The target was proteasome assembly chaperone 3 from Pectinidae.

Target sequence: MDAPKDGKTGGFPVKTTQKTVMVNDHKTDILCSHFTDKLFVVVTQFNKLGNLIELKRDVVVDDAITTSRPSYSTKVLMGRDEPLMHVLAKNVMGKLDIKKPVVLALALKDESPKSVAQLSEAVKGMM

Starting minibinder sequence: SKKEEEKKEERIVILAFFAALYQMAGFEKDKKLKKMLKEAIKNPEKIDEVYDELMKKLLKKLEKAKKKGSKEVKELEEHINELEQLYNISKKLN

Folding the sequences together gives this model.
């Protein structure tokens, strides 16, 4: 029984949850849709999609020696391809141990580490 | 084939972004668009029809906002630009 408690079905034939929360006094809209081979996530504080980033979990060559943390490769699909965007995407999604590829839309007013940590927790609760 | 199924999945992801724009632009109570989006998820070939209808409604809303001198003009222009970029990505999948 994996239905999210606070999510609303968006009326699509794909399992979707969405939520509006305040993160450091910024109205933040979060949407998660579970596709067969991908996770779709929108996190926006500007009422727009912003940048689209694809995250894929790196292949681990030797699982017996792998120490602790999954590694992710990021690719900007839409918007400016700047180092900060890759860092933000990894910090929002990378700690959630998601195995399938993620397509993330990010439009943040507050890019501080504290804000990003709160965003990551909010996304985790919607999965 | 797996490649054809991957292309279908990618179109469905683009349609999910269309749905997000539809909500952000304030069309969530538009029953026609909602029905079109639901149908296109099941049949991604209909992505062109959804694009055309959503763009038509955005342009009409932008025209009204310009007449009122509304602050929404910049936001609507951004939604239109994002919709165009998403559609262009979907055309590269063909």

All structures and binding outcomes below were predicted computationally, and none was measured in an experiment.

## Design 1

Ile12Phe was predicted to compromise binding relative to the reference, meaning the best design so far, initially the starting binder. Ile12, in the binder's first helix, had packed against target Phe35. The variant could not be placed reliably on the target, possibly because an aromatic ring was too bulky there. The edit was dropped.

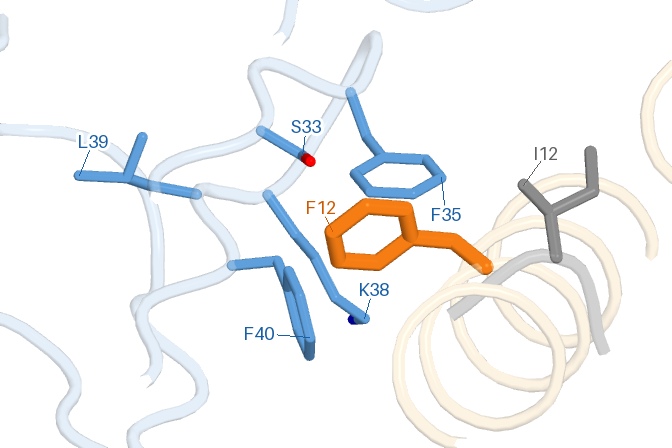
Ile12Phe near target Phe35 and Phe40, with the variant overlaid on the earlier pose, the old side chain in gray, the new one in orange and target residues in blue. These views use one predicted model apiece and draw its polar contacts as dashes; the text counts only contacts that most of the models share.

## Design 2

The binder bearing Met24His/Lys38Glu was predicted to bind far worse than the reference. Met24, in helix 1, had lain against target Asn47, Lys48 and Leu49, with a backbone hydrogen bond to Asn47. Binder Lys38, in helix 2, had touched target Gly11. No dependable binding arrangement emerged, and the more polar residue at 24 could not be judged apart from the charge reversal at 38. Neither edit was kept.

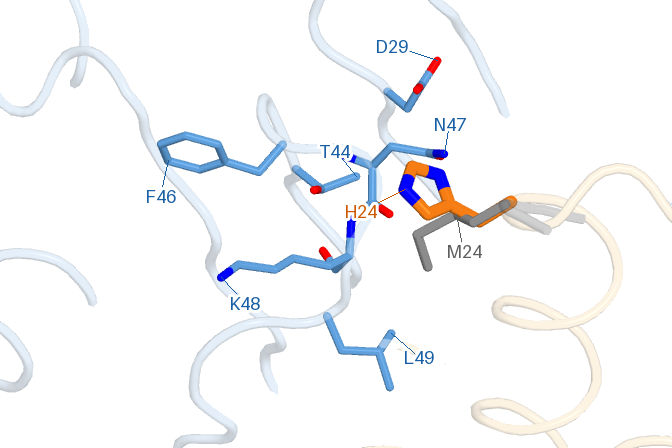
Met24His near target Asn47, Lys48 and Leu49, with the variant overlaid on the earlier pose.

## Design 3

The computed effect of Ile41Phe on binding was roughly neutral. In helix 2, Ile41 had rested on target Pro13, whereas phenylalanine also reached target Phe12 and Phe35. This nonpolar patch apparently accommodated a ring, but the wider contact brought no clear benefit, and the reference stood.

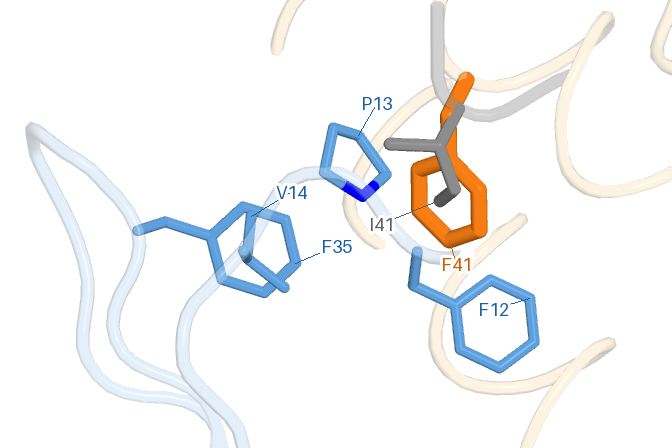
Ile41Phe beside target Phe12, Pro13, Val14 and Phe35.

## Design 4

With Glu9Gln/Met24Gln, predicted binding worsened sharply. Glu9, in helix 1, had sat near the like charge of target Asp37, so neutralizing it might have relieved repulsion. Glutamine at 24, however, put a polar amide where methionine had met target Leu49. The variant's position on the target was uncertain and the individual effects were unresolved. Both edits were discarded.

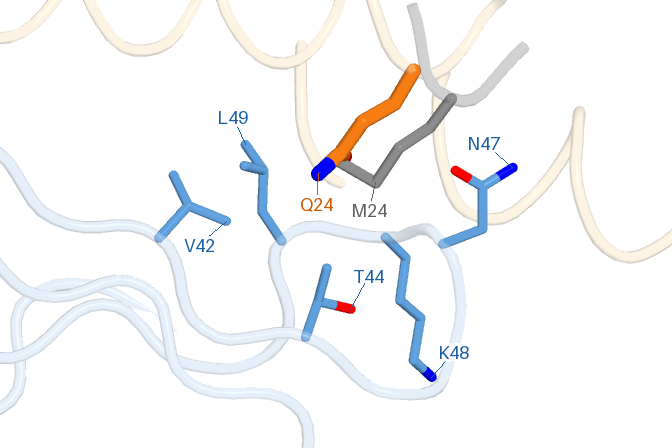
Met24Gln near target Val42, Thr44, Asn47, Lys48 and Leu49.

## Design 5

Ala16Val/Glu78Leu was a large predicted regression from the reference. Ala16, in helix 1, had fitted against target Phe35 and Phe40, and Glu78, in helix 4, had formed a salt bridge with target Lys48. The modelled complex was too uncertain to interpret. Crowding by the branched valine, loss of the charge pair, or both could have been responsible, and neither edit was retained.

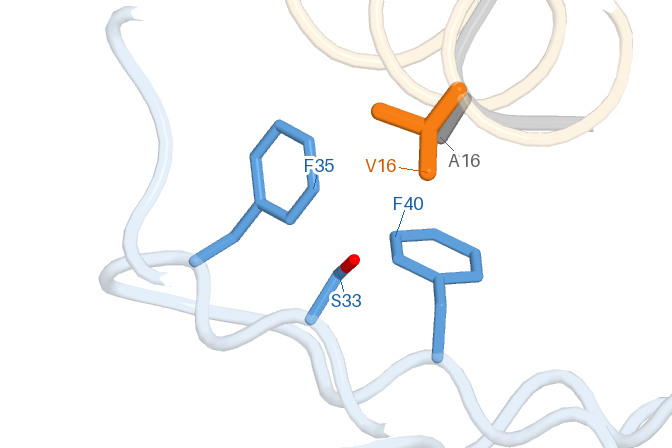
Ala16Val beside target Ser33, Phe35 and Phe40.

## Design 6

Glu75Ser was expected to weaken binding. Glu75, in helix 4, had packed against target Asn47 and hydrogen-bonded to it. Serine only grazed that residue, and binder Lys38 also lost contact with target Gly11. Although serine can form hydrogen bonds, it was probably too short to do so here. Glu75 stayed.

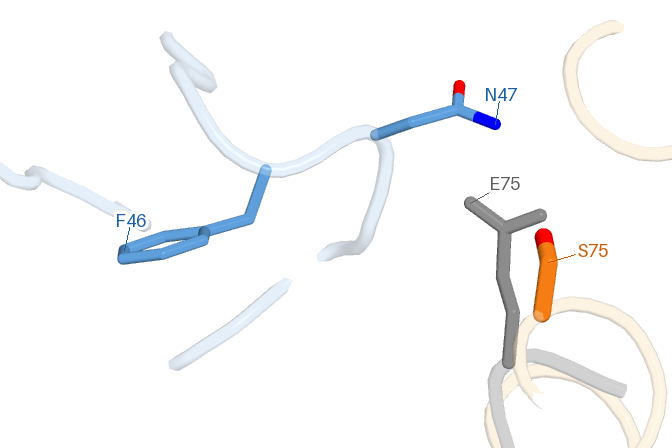
Glu75Ser next to target Phe46 and Asn47.

## Design 7

The binder carrying Gln23Lys/Leu86Glu was predicted to bind much more poorly than the reference. Gln23, in helix 1, had only brushed target Gln18 and Leu31, while Leu86, in helix 4, had packed on target Met78. No credible placement was obtained. Putting a charge against the nonpolar methionine was a plausible cause, but the lysine could also have contributed. The pair was rejected.

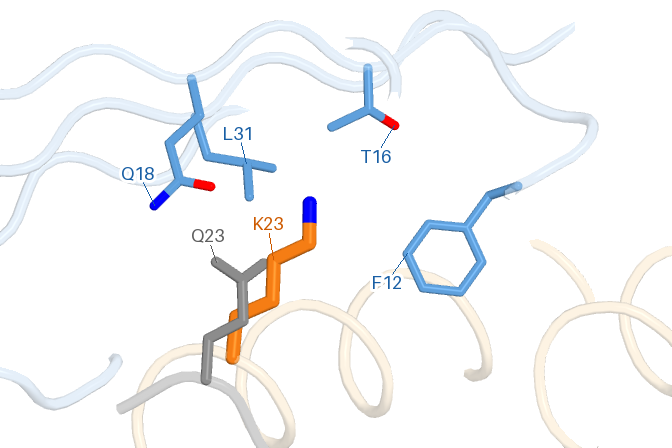
Gln23Lys near target Phe12, Thr16, Gln18 and Leu31.

## Design 8

Ile41Leu had a favorable computed effect on binding. Leucine preserved the packing on target Pro13 and extended it to target Phe12. Phenylalanine had reached both without a gain, so the benefit more likely reflected shape: leucine branches farther from the backbone than isoleucine and is less bulky than a ring. This design became the reference.

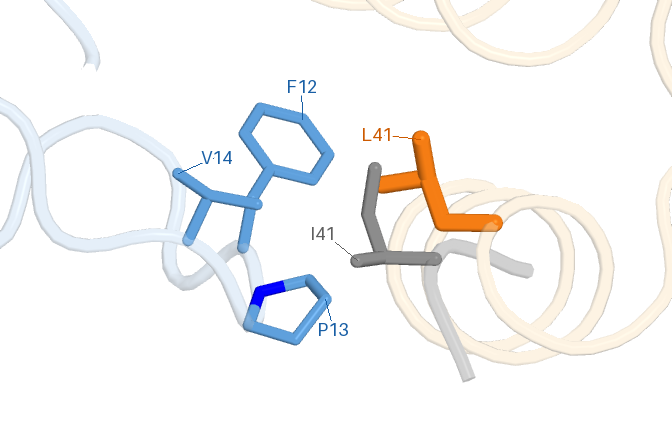
Ile41Leu beside target Phe12, Pro13 and Val14.

## Design 9

With Tyr22Leu, predicted binding worsened. Neither tyrosine nor leucine at this helix 1 position touched the target consistently, so the contacts did not explain the result. Tyr22 was retained.

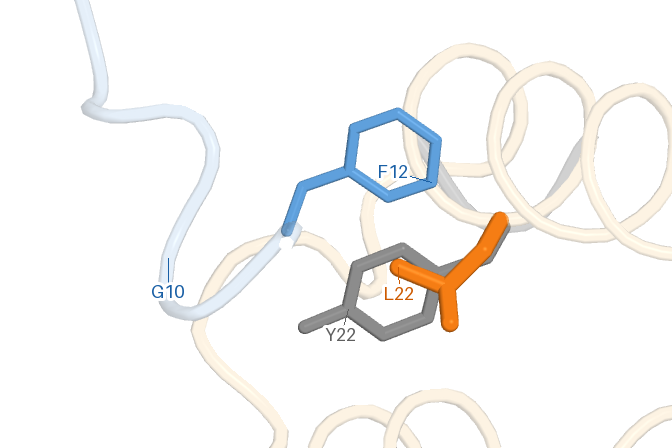
Tyr22Leu with target Gly10 and Phe12.

## Design 10

Lys34Val/Leu41Gly marked a predicted step down from the reference. Valine at 34, in helix 2, touched target Gly11 as lysine had. Glycine at 41 gave up the packing on target Phe12 and Pro13, although binder Ile89 gained contact with target Met78. Losing the leucine side chain seemed the likelier cause, but the edits were not tested separately. Neither was kept.

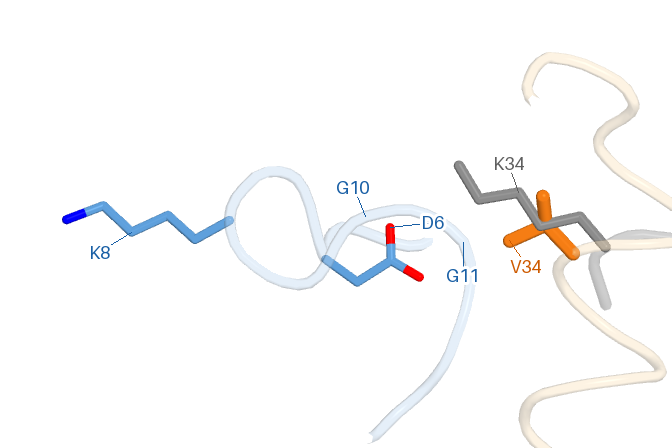
Lys34Val near target Asp6, Lys8, Gly10 and Gly11.

## Design 11

Val13Gln/Leu41Lys was expected to compromise binding severely. Val13, in helix 1, had packed on target Lys38 and Val103, and glutamine kept only the Lys38 contact. Lysine at 41 merely skimmed target Gly11, Phe12 and Pro13. Both edits replaced nonpolar packing with a polar group, so either could have contributed, and both were dropped.

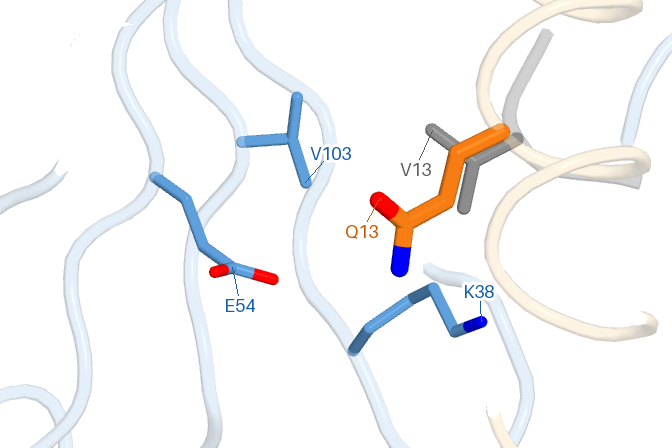
Val13Gln beside target Lys38, Glu54 and Val103.

## Design 12

The binder bearing Glu75Arg was predicted to bind far less well than the reference. Arginine still lay against target Asn47 but lost the hydrogen bond. Together with the serine result, this suggested that the site favored a side chain long enough to reach Asn47 and able to accept a hydrogen bond. Positive charge near target Lys48 may have added to the penalty. The reference was unchanged.

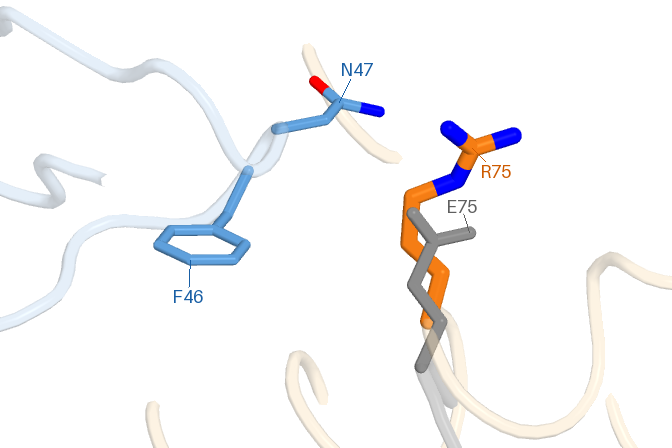
Glu75Arg next to target Phe46 and Asn47.

## Design 13

The computed effect of Met24Phe on binding was favorable. Phenylalanine kept the backbone hydrogen bond to target Asn47 and the packing on Asn47 and Lys48, while exchanging target Leu49 for Val42 and Thr44. The large nonpolar ring probably filled this site on the target's strands better than methionine.

Elsewhere, binder Glu9 settled against target Asp37 and hydrogen-bonded to the backbone of Thr36 and Asp37, while binder Glu75 lost its packing on Asn47. The edit was carried forward in the new reference.

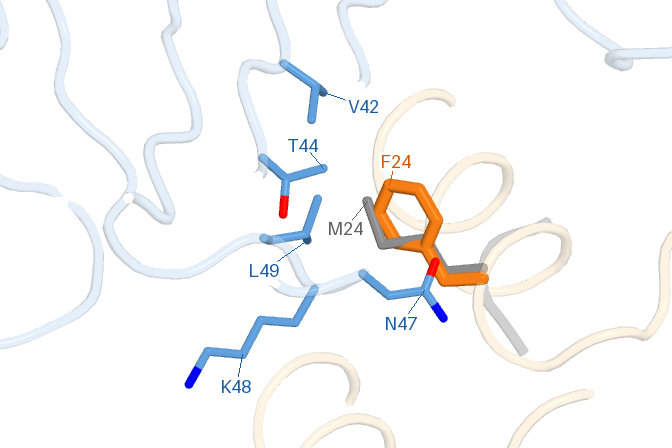
Met24Phe among target Val42, Thr44, Asn47, Lys48 and Leu49.

## Design 14

With Glu82Asp, predicted binding fell steeply. Glu82, in helix 4, had hydrogen-bonded to the backbone of target Leu49 and Gly50 and packed on target Lys48, Leu49 and Met78. Aspartate retained only the Met78 contact. Binder Glu9 also lost its hydrogen bonds, and binder Glu10 its salt bridge to target Lys38. Since the charge was unchanged, reach appeared to be decisive, and Glu82 stayed.

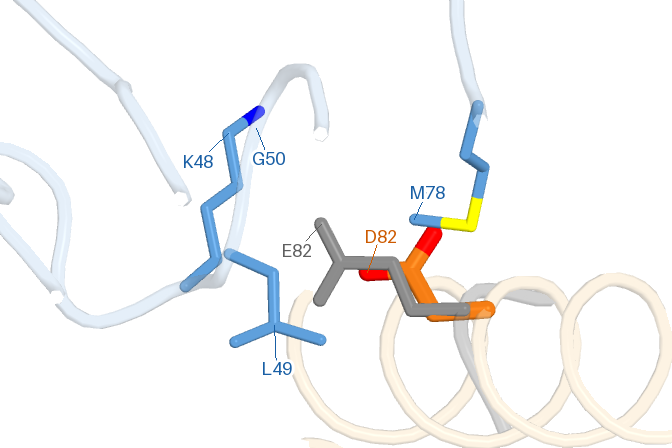
Glu82Asp beside target Lys48, Leu49, Gly50 and Met78.

## Design 15

Gln85Met was a major predicted setback relative to the reference. Both side chains at this helix 4 position packed on target Met78, so local contacts offered no explanation. The hydrogen bonds of binder Glu9 and the salt bridge of binder Glu10 again disappeared, hinting at a shift in how the binder sat. The edit was discarded.

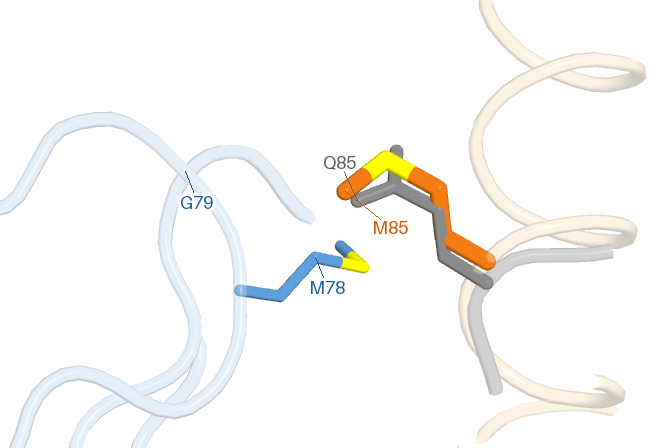
Gln85Met next to target Met78 and Gly79.

## Design 16

Leu41Ile, a return to the starting residue, was expected to impair binding greatly. In the current reference, leucine packed on target Pro13 and Val14, whereas isoleucine made only glancing contact with Pro13. Binder Ala20 lost contact with target Phe12, Glu9 its hydrogen bond to target Asp37, and Glu10 its salt bridge. The result supported the inference that side-chain shape mattered at 41, and leucine was kept.

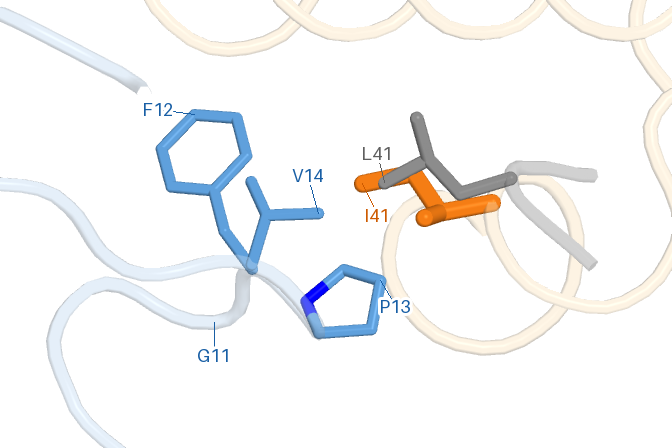
Leu41Ile beside target Gly11, Phe12, Pro13 and Val14.

## Design 17

The binder carrying Ala20Trp was predicted to bind far worse than the reference. Ala20, in helix 1, had touched target Phe12. Tryptophan additionally reached target Leu31 and Val42, and binder Leu41 gained contact with target Phe35, but binder Glu9 lost its hold on target Thr36 and Asp37. The large ring may have gained local packing by displacing the helix. It was not retained.

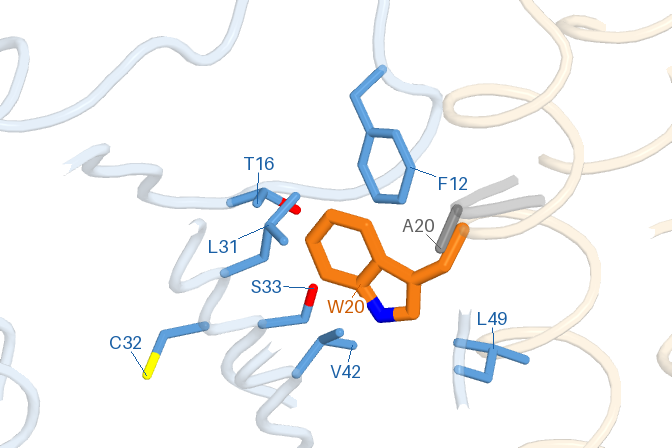
Ala20Trp near target Phe12, Leu31, Val42 and Leu49.

## Design 18

Glu78Asp/Ile89Leu had a favorable predicted effect on binding. Aspartate preserved the salt bridge with target Lys48 and also packed against it, so shortening an acid was tolerated here, unlike at 82. Leucine at 89, in helix 4, packed on target Leu77 as isoleucine had, while binder Ala20 lost contact with target Phe12. A closer fit at either site was possible, but the gain could not be assigned to one edit. Both entered the new reference.

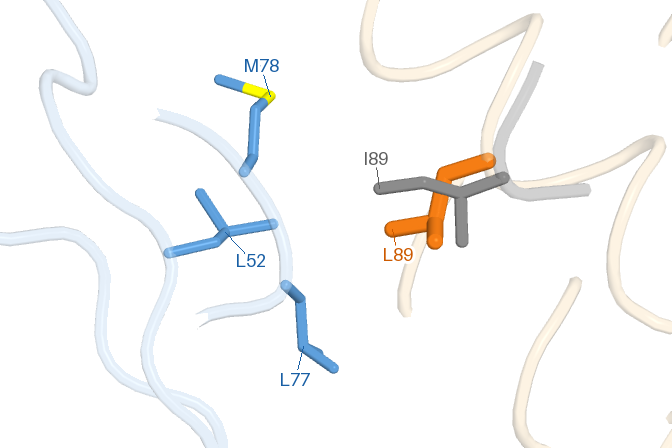
Ile89Leu beside target Leu52, Leu77 and Met78.

## Design 19

With Ile12Ala/Phe24Met, predicted binding worsened greatly. Alanine no longer reached target Phe35, and methionine returned to target Leu49, giving up Val42 and Thr44. Binder Val13 also lost contact with Phe35, and binder Glu9 lost its hydrogen bonds. Reversing the favorable edit at 24 probably contributed, though its share could not be separated from that of Ile12Ala. Both edits were rejected.

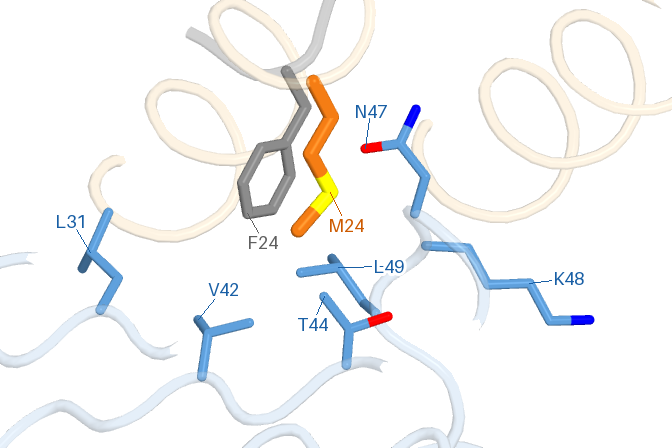
Phe24Met among target Val42, Thr44, Asn47, Lys48 and Leu49.

## Final design and target preferences

The best binder was Design 18, carrying Met24Phe/Ile41Leu/Glu78Asp/Ile89Leu. It was predicted to bind far better than the starting binder, and its interface was modelled with confidence.

Final sequence: SKKEEEKKEERIVILAFFAALYQFAGFEKDKKLKKMLKEALKNPEKIDEVYDELMKKLLKKLEKAKKKGSKEVKELEDHINELEQLYNLSKKLN

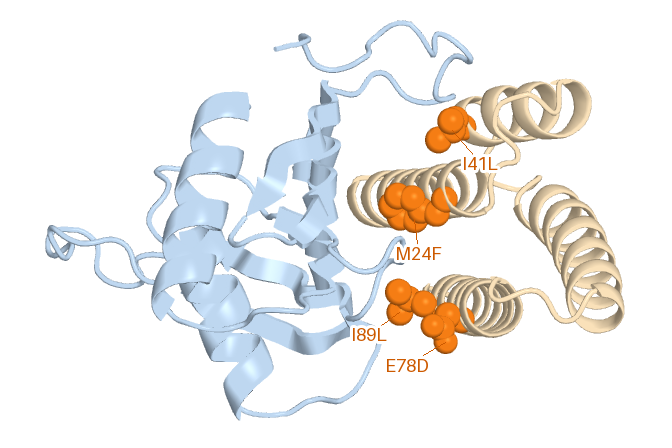
The final complex, with the target in pale blue, the binder in pale orange and side chains that differ from the start as orange spheres.

The predictions favored a nonpolar face on binder helix 1. Ile12, Val13 and Ala16 covered target Phe35, and Phe17, which was never varied, lay against target Phe40, Val42, Leu49, Leu52, Val103 and Ala105. Position 24 did best with an aromatic ring reaching target Val42 and Thr44, whereas alanine was preferred to tryptophan at 20. In helix 2, leucine was the favored residue at 41, against target Pro13 and Val14.

On binder helix 4, the predictions favored acids of suitable length along the target's Asn47 to Gly50 loop: glutamate at 75 for Asn47, aspartate or glutamate at 78 for Lys48, and glutamate at 82 for the backbone of Leu49 and Gly50. Gln85, Leu86 and Leu89 covered target Met78 and Leu77. Hydrogen bonds from binder Glu9 to the backbone of target Thr36 and Asp37 accompanied the best designs, despite the nearby like charge.

The predictions argued against extra bulk at binder positions 12 and 20, shorter side chains at 75 and 82, arginine at 75, leucine at 22 and methionine at 85. Polar or charged replacements at 13, 24, 41 and 86 also appeared unfavorable, although these were tested only in paired edits.